# Antibody contacts on a YceI-like protein from Roseobacteraceae

The target is a Roseobacteraceae protein containing a lipid/polyisoprenoid-binding YceI-like domain. The site is a set of strands and their flanking loops, and the binder is an antibody Fv.

Target sequence: MHRYLLTCALALPLPAAAAETIGQITATVNGTEMSWFVTAEGDESQSGAMTMPGGLADVSLWGNPTEGALAELKGALLLDFMAMATGGPIALDPTLQYLEDGYAGAWVALDEETAQISLTVFEPGDDGVHLEGTFRAQAAFTDDMATMTTDPARHVEIVGRFEANLTMQ

Starting design: VH: QVQLVESGGGLVKPGGSLRLSCAASGFTFSHFAFTWIRQAPGQGLEWVSYISYSGLATYYADSVKGRFTISRDNAKNSLFLQMNSLRVEDTAVYYCARETVTGILAVWGQGTTVTVSS VL: DIQMTQSPSSLSASVGDRVTITCRASQSIRFFLNWYQQKPGKAPKLLIYAATSLQSGVPSRFSGSGSGTDFTLTISSLQPEDFATYYCQQAKNYRRLTFGQGTRLEIK

Predicted starting complex, target first:
């Protein structure tokens, strides 16, 4: 006699849209290992690349501490740079933000003297770009993200790597 | 003591050119992007152009693309807007504003007036 | 482009009134919304960033709320110096900002 299994199909709630992981960032922050998710919901992402004149691409990476989040503020790691789309994998004009306490307390590296990015893979495709790289920053503390006023006595070292598959526009 | 000061506005005939300047002081200029925003008489704010901290990335409103060129000289703490082929609808007060990497405009100049008239 | 629509376009209110101004984005901008105040003949002044964060030096009677597409600026008790035009601005695409059309606040 065949008993009905309780295939309680998990009563799937109508899902809140969860963003797909399209990349990762890992780093040590003052010696502590941390990781972030680069995400997208279809074509929606806070991370991406935009084609620029002269074979350049304008790249933004928004690292979310929570898997499935699209653009978290607290605990996020942000990397921005210009990538050379021709002539080899080169990153220019890097910035880094570590939003440890969101906009209430963050660590920023806003020029080439305090932020360095080494782009090791930059492979454009039909519908996006695959990129990989490493980074290092001496980030300064700010509690005023509207002005980016930093405390010159407070710094943290951030050393890490990233890998992502971004949409390209 | 953070300050932006625009200059270079004036009266010009349609088809003419002007070059606006924005002099910055009291902060590390190379840490910020900049944007030009304009306001026609009695109208709202209109974004015009953006430049990244190195000057490598530039973006323009469709209404000015091909006619206006944004640039910067980080050694001189200066931002510029070259305006060519000016039209009557370009008549406005032009503001420079310091932009954070998250799009926050906490520091504005006082504006310079551009009038395009026959 | 992300269009920002403010309402009302103008309003009149008395000193002491609670005033609300709304801003709607054409697509989700999450919390990437800033509010500005502009008095006649002056440059705009930042009031609120990231939808709810009060800029340093701005009186606590100003507050922001909302996320996604619908945002509100509130003045809890209107003061004479609050006569101004108010603008919202999206920062989701910080390389191509857009502003609302503005809300002119007049004192009765």
């Amino acid at each position: 006699m065949h008993r009905y299994l309780l295939t309680c199909a998990l009563a799937l709630p109508l899902p809140a849209a969860a963003a797909e992981t399209i990349g990762q960032i890992t780093a040590t922050v003052n010696g502590t290992e941390m990781s972030w998710f680069v995400t997208a919901e279809g074509d929606e992402s806070q991370s991406g690349a935009m084609t620029m004149p002269g074979g350049l691409a304008d790249v933004s990476l928004w690292g979310n501490p929570t898997e499935g989040a699209l653009a978290e503020l607290k605990g996020a790691l942000l990397l921005d740079f210009m990538a050379m789309a021709t002539g080899g994998p080169i990153a220019l004009d890097p910035t880094l933000q570590y939003l440890e306490d969101g906009y209430a307390g963050a660590w920023v590296a806003l020029d080439e003297e305090t932020a360095q990015i080494s782009l090791t893979v930059f492979e454009p495709g039909d519908d996006g770009v695959h990129l990989e790289g490493t980074f290092r920053a001496q980030a300064a503390f700010t509690d005023d993200m509207a002005t980016m006023t930093t405390d010159p006595a407070r710094h943290v070292e951030i050393v890490g790597r990233f890998e992502a598959n971004l949409t390209m526009q | 003591q953070v300050q932006l000061v625009e200059s270079g506005g004036g009266l010009v005939k349609p088809g003419g050119s002007l070059r606006l300047s924005c002099a910055a002081s009291g902060f590390t200029f190379s840490h910020f992007a900049f944007t030009w925003i304009r306001q026609a008489p009695g109208q709202g704010l209109e974004w015009v152009s953006y430049i990244s901290y190195s000057g490598l990335a530039t973006y323009y409103a469709d209404s000015v693309k091909g006619r206006f060129t944004i640039s910067r000289d980080n050694a001189k703490n200066s931002l510029f807007l070259q305006m060519n082929s000016l039209r009557v609808e370009d008549t406005a007060v032009y503001y420079c504003a310091r932009e954070t990497v998250t799009g926050i405009l906490a520091v504005w100049g006082q504006g310079t007036t551009v009038t395009v008239s026959s | 482009d992300i269009q920002m629509t403010q309402s009302p376009s103008s309003l009149s209110a008395s000193v002491g009134d609670r005033v609300t101004i709304t801003c709607r984005a054409s697509q989700s901008i999450r919390f990437f919304l800033n509010w500005y105040q502009q008095k006649p003949g002056k440059a705009p002044k930042l009031l609120i960033y990231a939808a709810t964060s009060l800029q340093s030096g701005v009186p606590s009677r100003f507050s922001g709320s909302g996320s996604g597409t619908d945002f509100t600026l509130t003045i809890s008790s209107l003061q004479p110096e609050d006569f101004a035009t108010y603008y919202c601005q999206q920062a989701k695409n910080y390389r191509r900002l857009t502003f609302g059309q503005g809300t002119r606040l007049e004192i009765k």

The target's strands present a hydrophobic group (Met50, Met52, Met82, Leu92), a polar, acidic group (Asp58, Ser60, Asp80) and the ring of Trp62. Its loops add Glu44, Leu70, Asp93, Tyr103, Leu110, Asp111 and the stretch from Met145 to Met148.

Antibody residues carry the prefix H: or L: for the heavy or light chain, and unprefixed residues belong to the target. Numbering is sequential along each chain. Nothing here is measured in a lab: the structures are predictions, and each effect is judged from a computed score for the interface. Each variant is built on, and compared with, the best design so far, called the working design.

## The loop contacts of CDR-H1, CDR-H2 and CDR-L1

The first variant combines H:S30L with H:S54N, and predicted affinity is lower. H:Ser30 only grazes Leu110, and leucine does little more, brushing Leu110 and Asp111. H:Asn54 packs against Asp93 and hydrogen-bonds to it, as the serine does. Neither larger side chain gains a firm contact, but the contacts do not explain the decline.

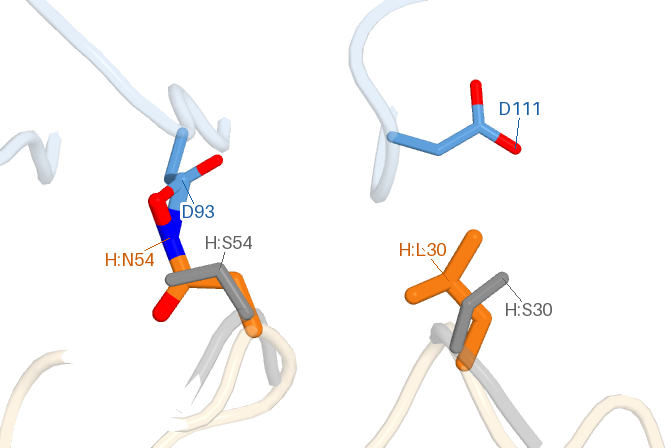
H:S54N and H:S30L with Asp93 and Asp111, showing old side chains in gray, new ones in orange and target residues in blue. In every panel, a dashed line is a polar contact in that particular model; some don't hold up in repeat predictions, and the text doesn't count them.

L:R30Y, in CDR-L1, is predicted to improve binding. Arginine rests against Leu70, whereas tyrosine covers both Leu70 and Ala71 and hydrogen-bonds to Glu44. A ring tipped with a hydroxyl plausibly suits this nonpolar patch beside a carboxylate, enough to offset a lost backbone hydrogen bond from L:Lys92 to Gln46. The mutation enters the working design.

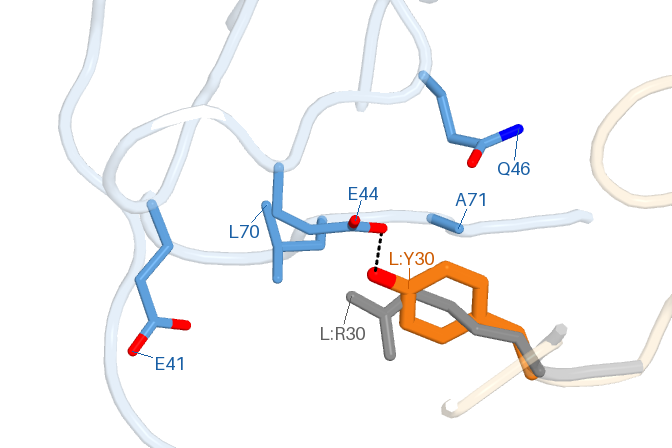
L:R30Y with target residues Glu44, Gln46, Leu70 and Ala71.

With H:F32I, in CDR-H1, predicted affinity is about the same. Phenylalanine lies against Thr147 and Met148, while isoleucine finds no lasting contact, which suggests that this packing contributes little. H:Phe32 stays.

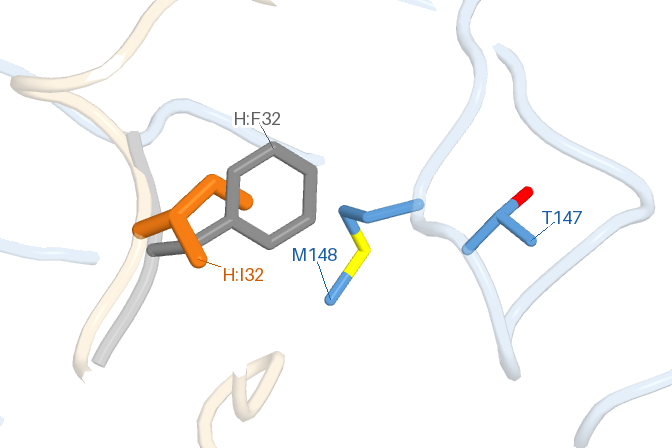
H:F32I with target residues Thr147 and Met148.

## The strands and their edges

When H:Y53L and L:Y94R are made together, the modelled interaction gets stronger. In CDR-H2, H:Tyr53 hydrogen-bonds to the backbone of Asp93 and Pro94 and packs against Asp93 and Thr95, whereas leucine merely skims Thr95 and Leu110. In CDR-L3, L:Arg94 replaces tyrosine's hydrogen bond to Asp80 with a salt bridge, adding positive charge at an acidic patch. Elsewhere, H:Val101 gains contact with Leu110, and H:Arg98 loses its hydrogen bond to the Thr147 backbone. This variant alone cannot divide the credit, and both mutations are carried forward.

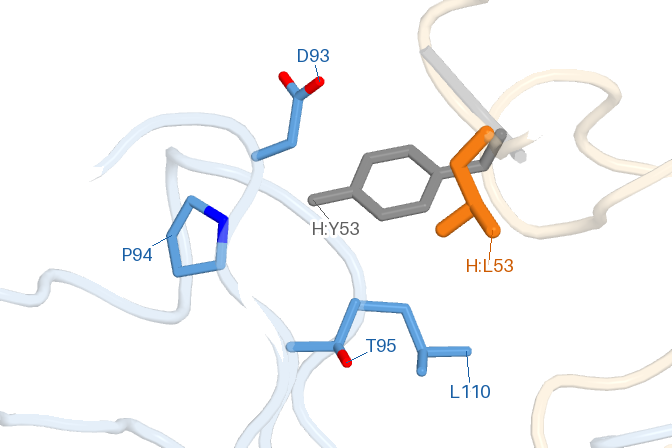
H:Y53L with target residues Asp93, Pro94, Thr95 and Leu110.

Pairing H:L56F with L:R95H decreases predicted affinity. H:Phe56 keeps leucine's contacts with Met82 and Leu92 and adds Asp93. L:Arg95 forms salt bridges with Asp58 and Asp80 and a hydrogen bond to Ser60, but histidine offers only a hydrogen bond to Asp58. Thinning that charged network is a plausible cause, even though L:Arg94 picks up Ser60. The bulkier phenylalanine could also be responsible, since neighbouring H:Ala57 loses Met82. Neither mutation is kept.

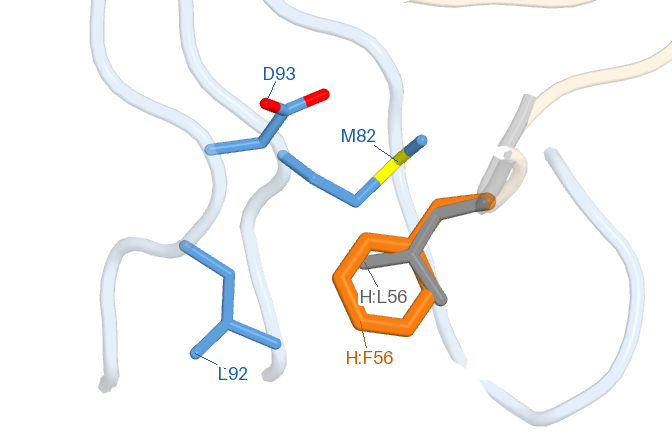
H:L56F with target residues Met82, Leu92 and Asp93.

A variant carrying H:F32P and L:F32L is inferior by the score. Proline gives up the packing on Thr147 and Met148, and adjacent H:His31 loses its Leu110 contact and its hydrogen bond to Asp111. L:Phe32 sits against Gln46 and Trp62, which leucine scarcely reaches. Because H:F32I sheds the same heavy-chain packing without clear cost, the likelier causes are proline's effect on the loop or the missing light-chain ring. Both phenylalanines remain.

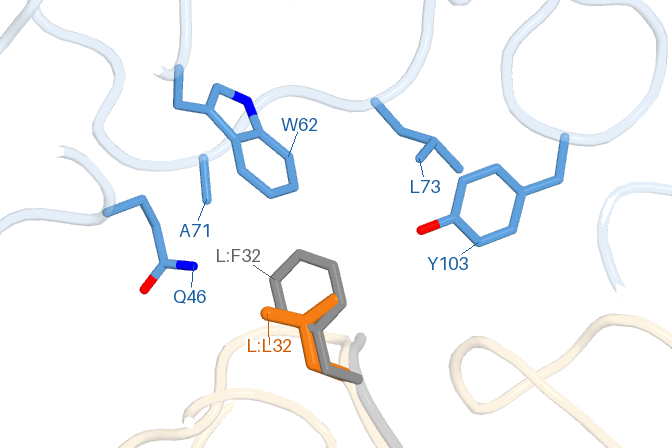
L:F32L with target residues Gln46, Trp62 and Tyr103.

The reversion H:L53Y is predicted to impair binding. Tyrosine recovers its backbone hydrogen bonds to Asp93 and Pro94 and its packing on Asp93 and Thr95, and H:Arg98 again bonds to Thr147. This single mutation shows that, with L:Arg94 present, leucine is preferred despite touching less of the target. The contacts do not explain why, although fitting the ring may cost strain or desolvation. H:Leu53 is retained.

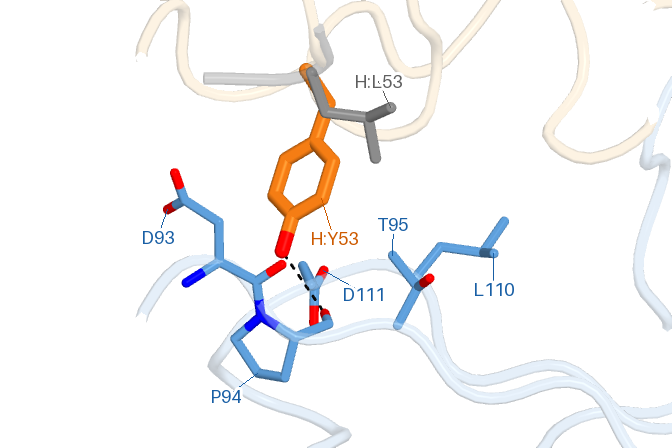
H:L53Y with target residues Asp93, Pro94, Thr95 and Leu110.

## Around Tyr103, Trp62 and the acidic patch

Predicted affinity is lower with H:L53F and L:Y49W. H:Phe53 settles on Thr95, which leucine only brushes. The framework residue L:Tyr49 contacts Tyr103 and Ala146, and tryptophan extends this to Met145. The result fits a preference for leucine over a ring at H:53, but the tryptophan may also contribute. The working design takes neither.

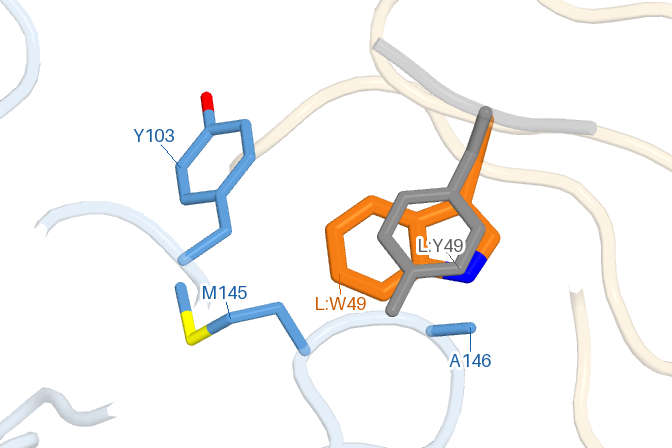
L:Y49W with target residues Tyr103, Met145 and Ala146.

H:T102L, in CDR-H3, leaves the modelled interaction essentially unchanged. Leucine keeps threonine's contact with Tyr103 and also reaches Trp62. Among the accompanying shifts, H:Val101 loses Leu110, and the Ser60 hydrogen bond passes from L:Arg95 to L:Arg94. There appears to be room for a larger nonpolar side chain but no net reward, so threonine stays.

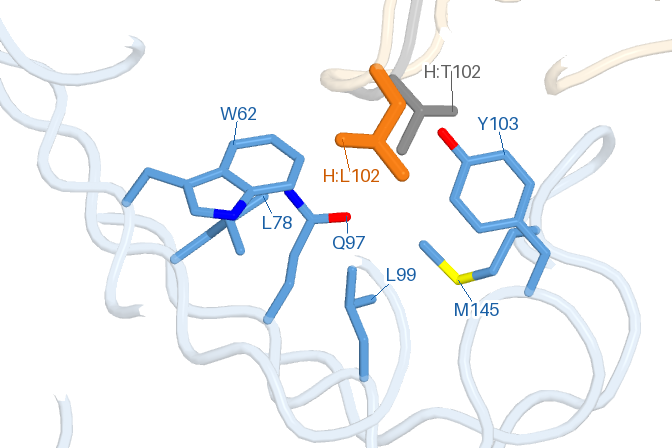
H:T102L with target residues including Trp62 and Tyr103.

The L:Y49L variant is about level with the working design by the score. Leucine holds Tyr103 but not Ala146, while H:Ile104 gains Met145 and H:Val101 loses Leu110. Tyrosine's ring and hydroxyl seem dispensable here, though the mutation is not adopted.

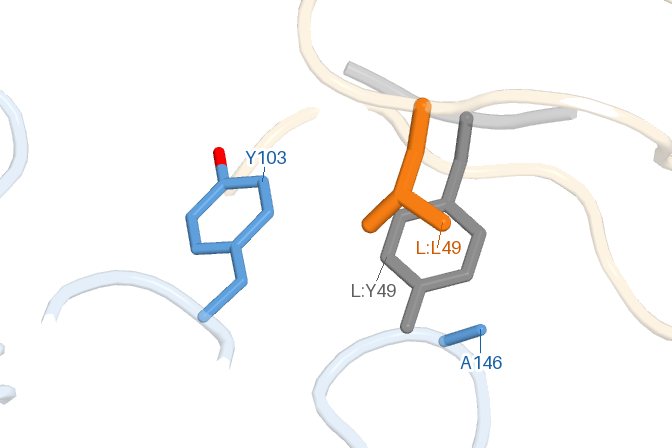
L:Y49L with target residues Tyr103 and Ala146.

After L:R95K, predicted affinity hardly moves. Lysine keeps the salt bridge to Asp58 but lacks arginine's links to Asp80 and Ser60, so the full network appears unnecessary. Taken with the histidine variant, this suggests that a positive charge near Asp58 is what counts, perhaps because L:Arg94 already pairs with Asp80. Arginine remains in place.

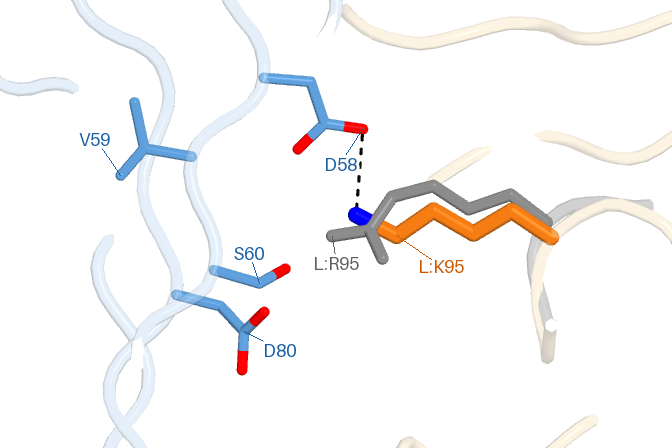
L:R95K with target residues Asp58, Ser60 and Asp80.

With H:T102D and L:F32Y together, the modelled interaction gets much weaker. H:Asp102 still lies against Tyr103, L:Tyr32 still meets Gln46 and Trp62, and only the contact between H:Val101 and Leu110 disappears. Neutral variants lose that contact too, so it cannot readily explain so large a drop. Both mutations add polarity beside aromatic target residues, and aspartate also brings negative charge to an acidic site. Desolvation or repulsion may be the cause, but neither mutation is tested alone, and both are dropped.

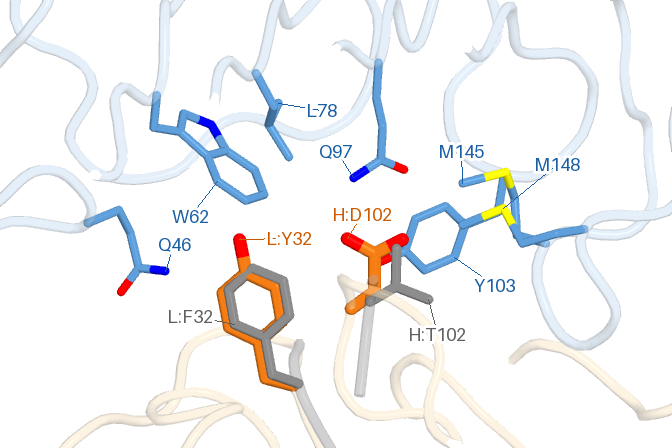
L:F32Y and H:T102D with target residues Gln46, Trp62 and Tyr103.

L:Y49I is predicted to have little effect on binding. Like leucine, isoleucine keeps Tyr103 and loses Ala146 as H:Ile104 gains Met145. The position apparently accepts several shapes of hydrophobic side chain, and the working design keeps its tyrosine.

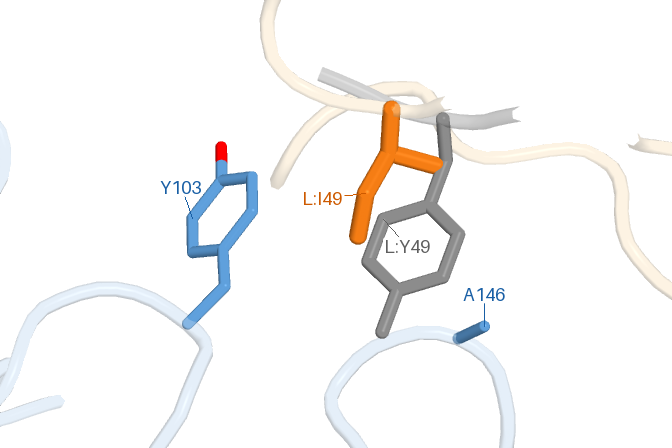
L:Y49I with target residues Tyr103 and Ala146.

## The methionine patch and the Ala146 loop

Predicted affinity decreases with H:L56Y and H:Y59I, both in CDR-H2. H:Tyr56 retains leucine's contact with Leu92 but loses Met82. H:Ile59 keeps Met52 but gives up tyrosine's packing on Met50 and its hydrogen bond to Asp58. A new hydrogen bond from H:Ser52 to Asp93 evidently does not compensate. Poorer coverage of the methionines is a reasonable explanation, though either position could account for it. Neither mutation goes forward.

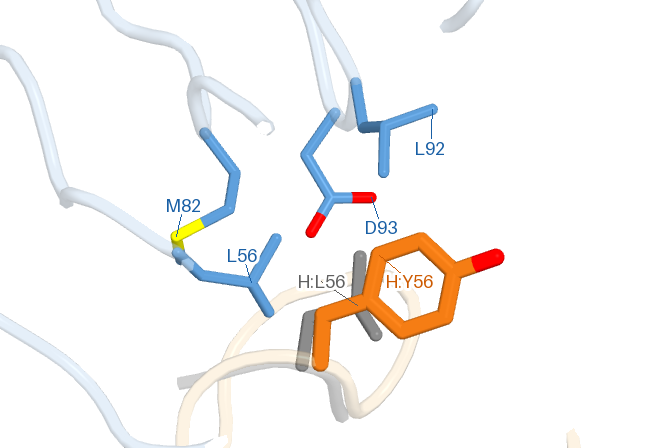
H:L56Y with target residues Met82, Leu92 and Asp93.

For L:Q55G, in CDR-L2, predicted affinity is roughly unchanged. Glutamine only grazes Ala146 and glycine makes no stable contact, while L:Lys92 gains packing against Gln46. The position looks peripheral, and glutamine stays.

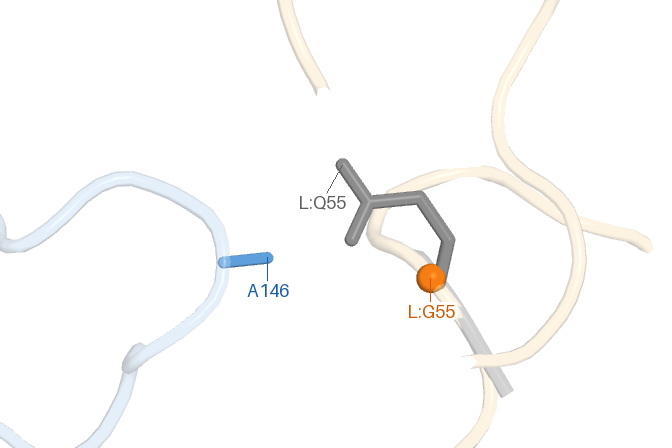
L:Q55G with target residue Ala146.

## The interface as a whole

The best design carries H:Y53L, L:R30Y and L:Y94R. Its predicted affinity is far higher than that of the starting design, and its interface is modelled with confidence.

Final design: VH: QVQLVESGGGLVKPGGSLRLSCAASGFTFSHFAFTWIRQAPGQGLEWVSYISLSGLATYYADSVKGRFTISRDNAKNSLFLQMNSLRVEDTAVYYCARETVTGILAVWGQGTTVTVSS VL: DIQMTQSPSSLSASVGDRVTITCRASQSIYFFLNWYQQKPGKAPKLLIYAATSLQSGVPSRFSGSGSGTDFTLTISSLQPEDFATYYCQQAKNRRRLTFGQGTRLEIK

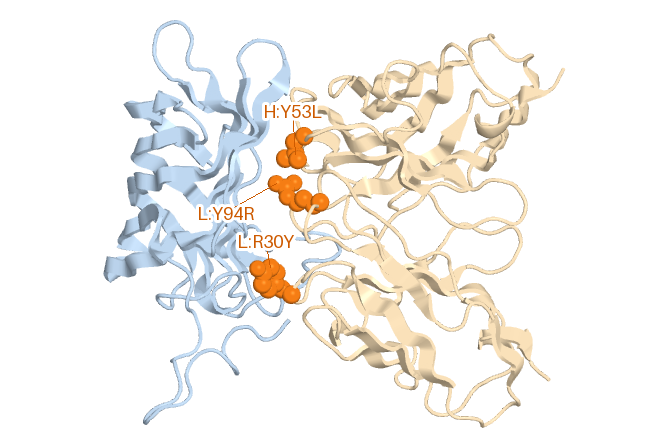
The final complex, with the target in pale blue, the binder in pale orange and the side chains that differ from the start as orange spheres.

The predictions most clearly favor tyrosine at L:30, spanning Glu44, Leu70 and Ala71, and leucine over tyrosine at H:53. They also support positive charge facing Asp58 and Asp80: arginine or lysine at L:95, and arginine at L:94, whose separate contribution is untested. On the weaker evidence of paired mutations, they favor keeping H:Leu56 and H:Tyr59 on the methionine patch and L:Phe32 against Trp62.

There is latitude for isoleucine at H:32, leucine at H:102, leucine or isoleucine at L:49, and glycine at L:55. The combination most worth avoiding is aspartate at H:102 with tyrosine at L:32, while proline at H:32, histidine at L:95 and aromatic rings at H:53 or H:56 are also suspect. On this surface, the predictions appear to reward well-matched charge and polarity more reliably than extra contact.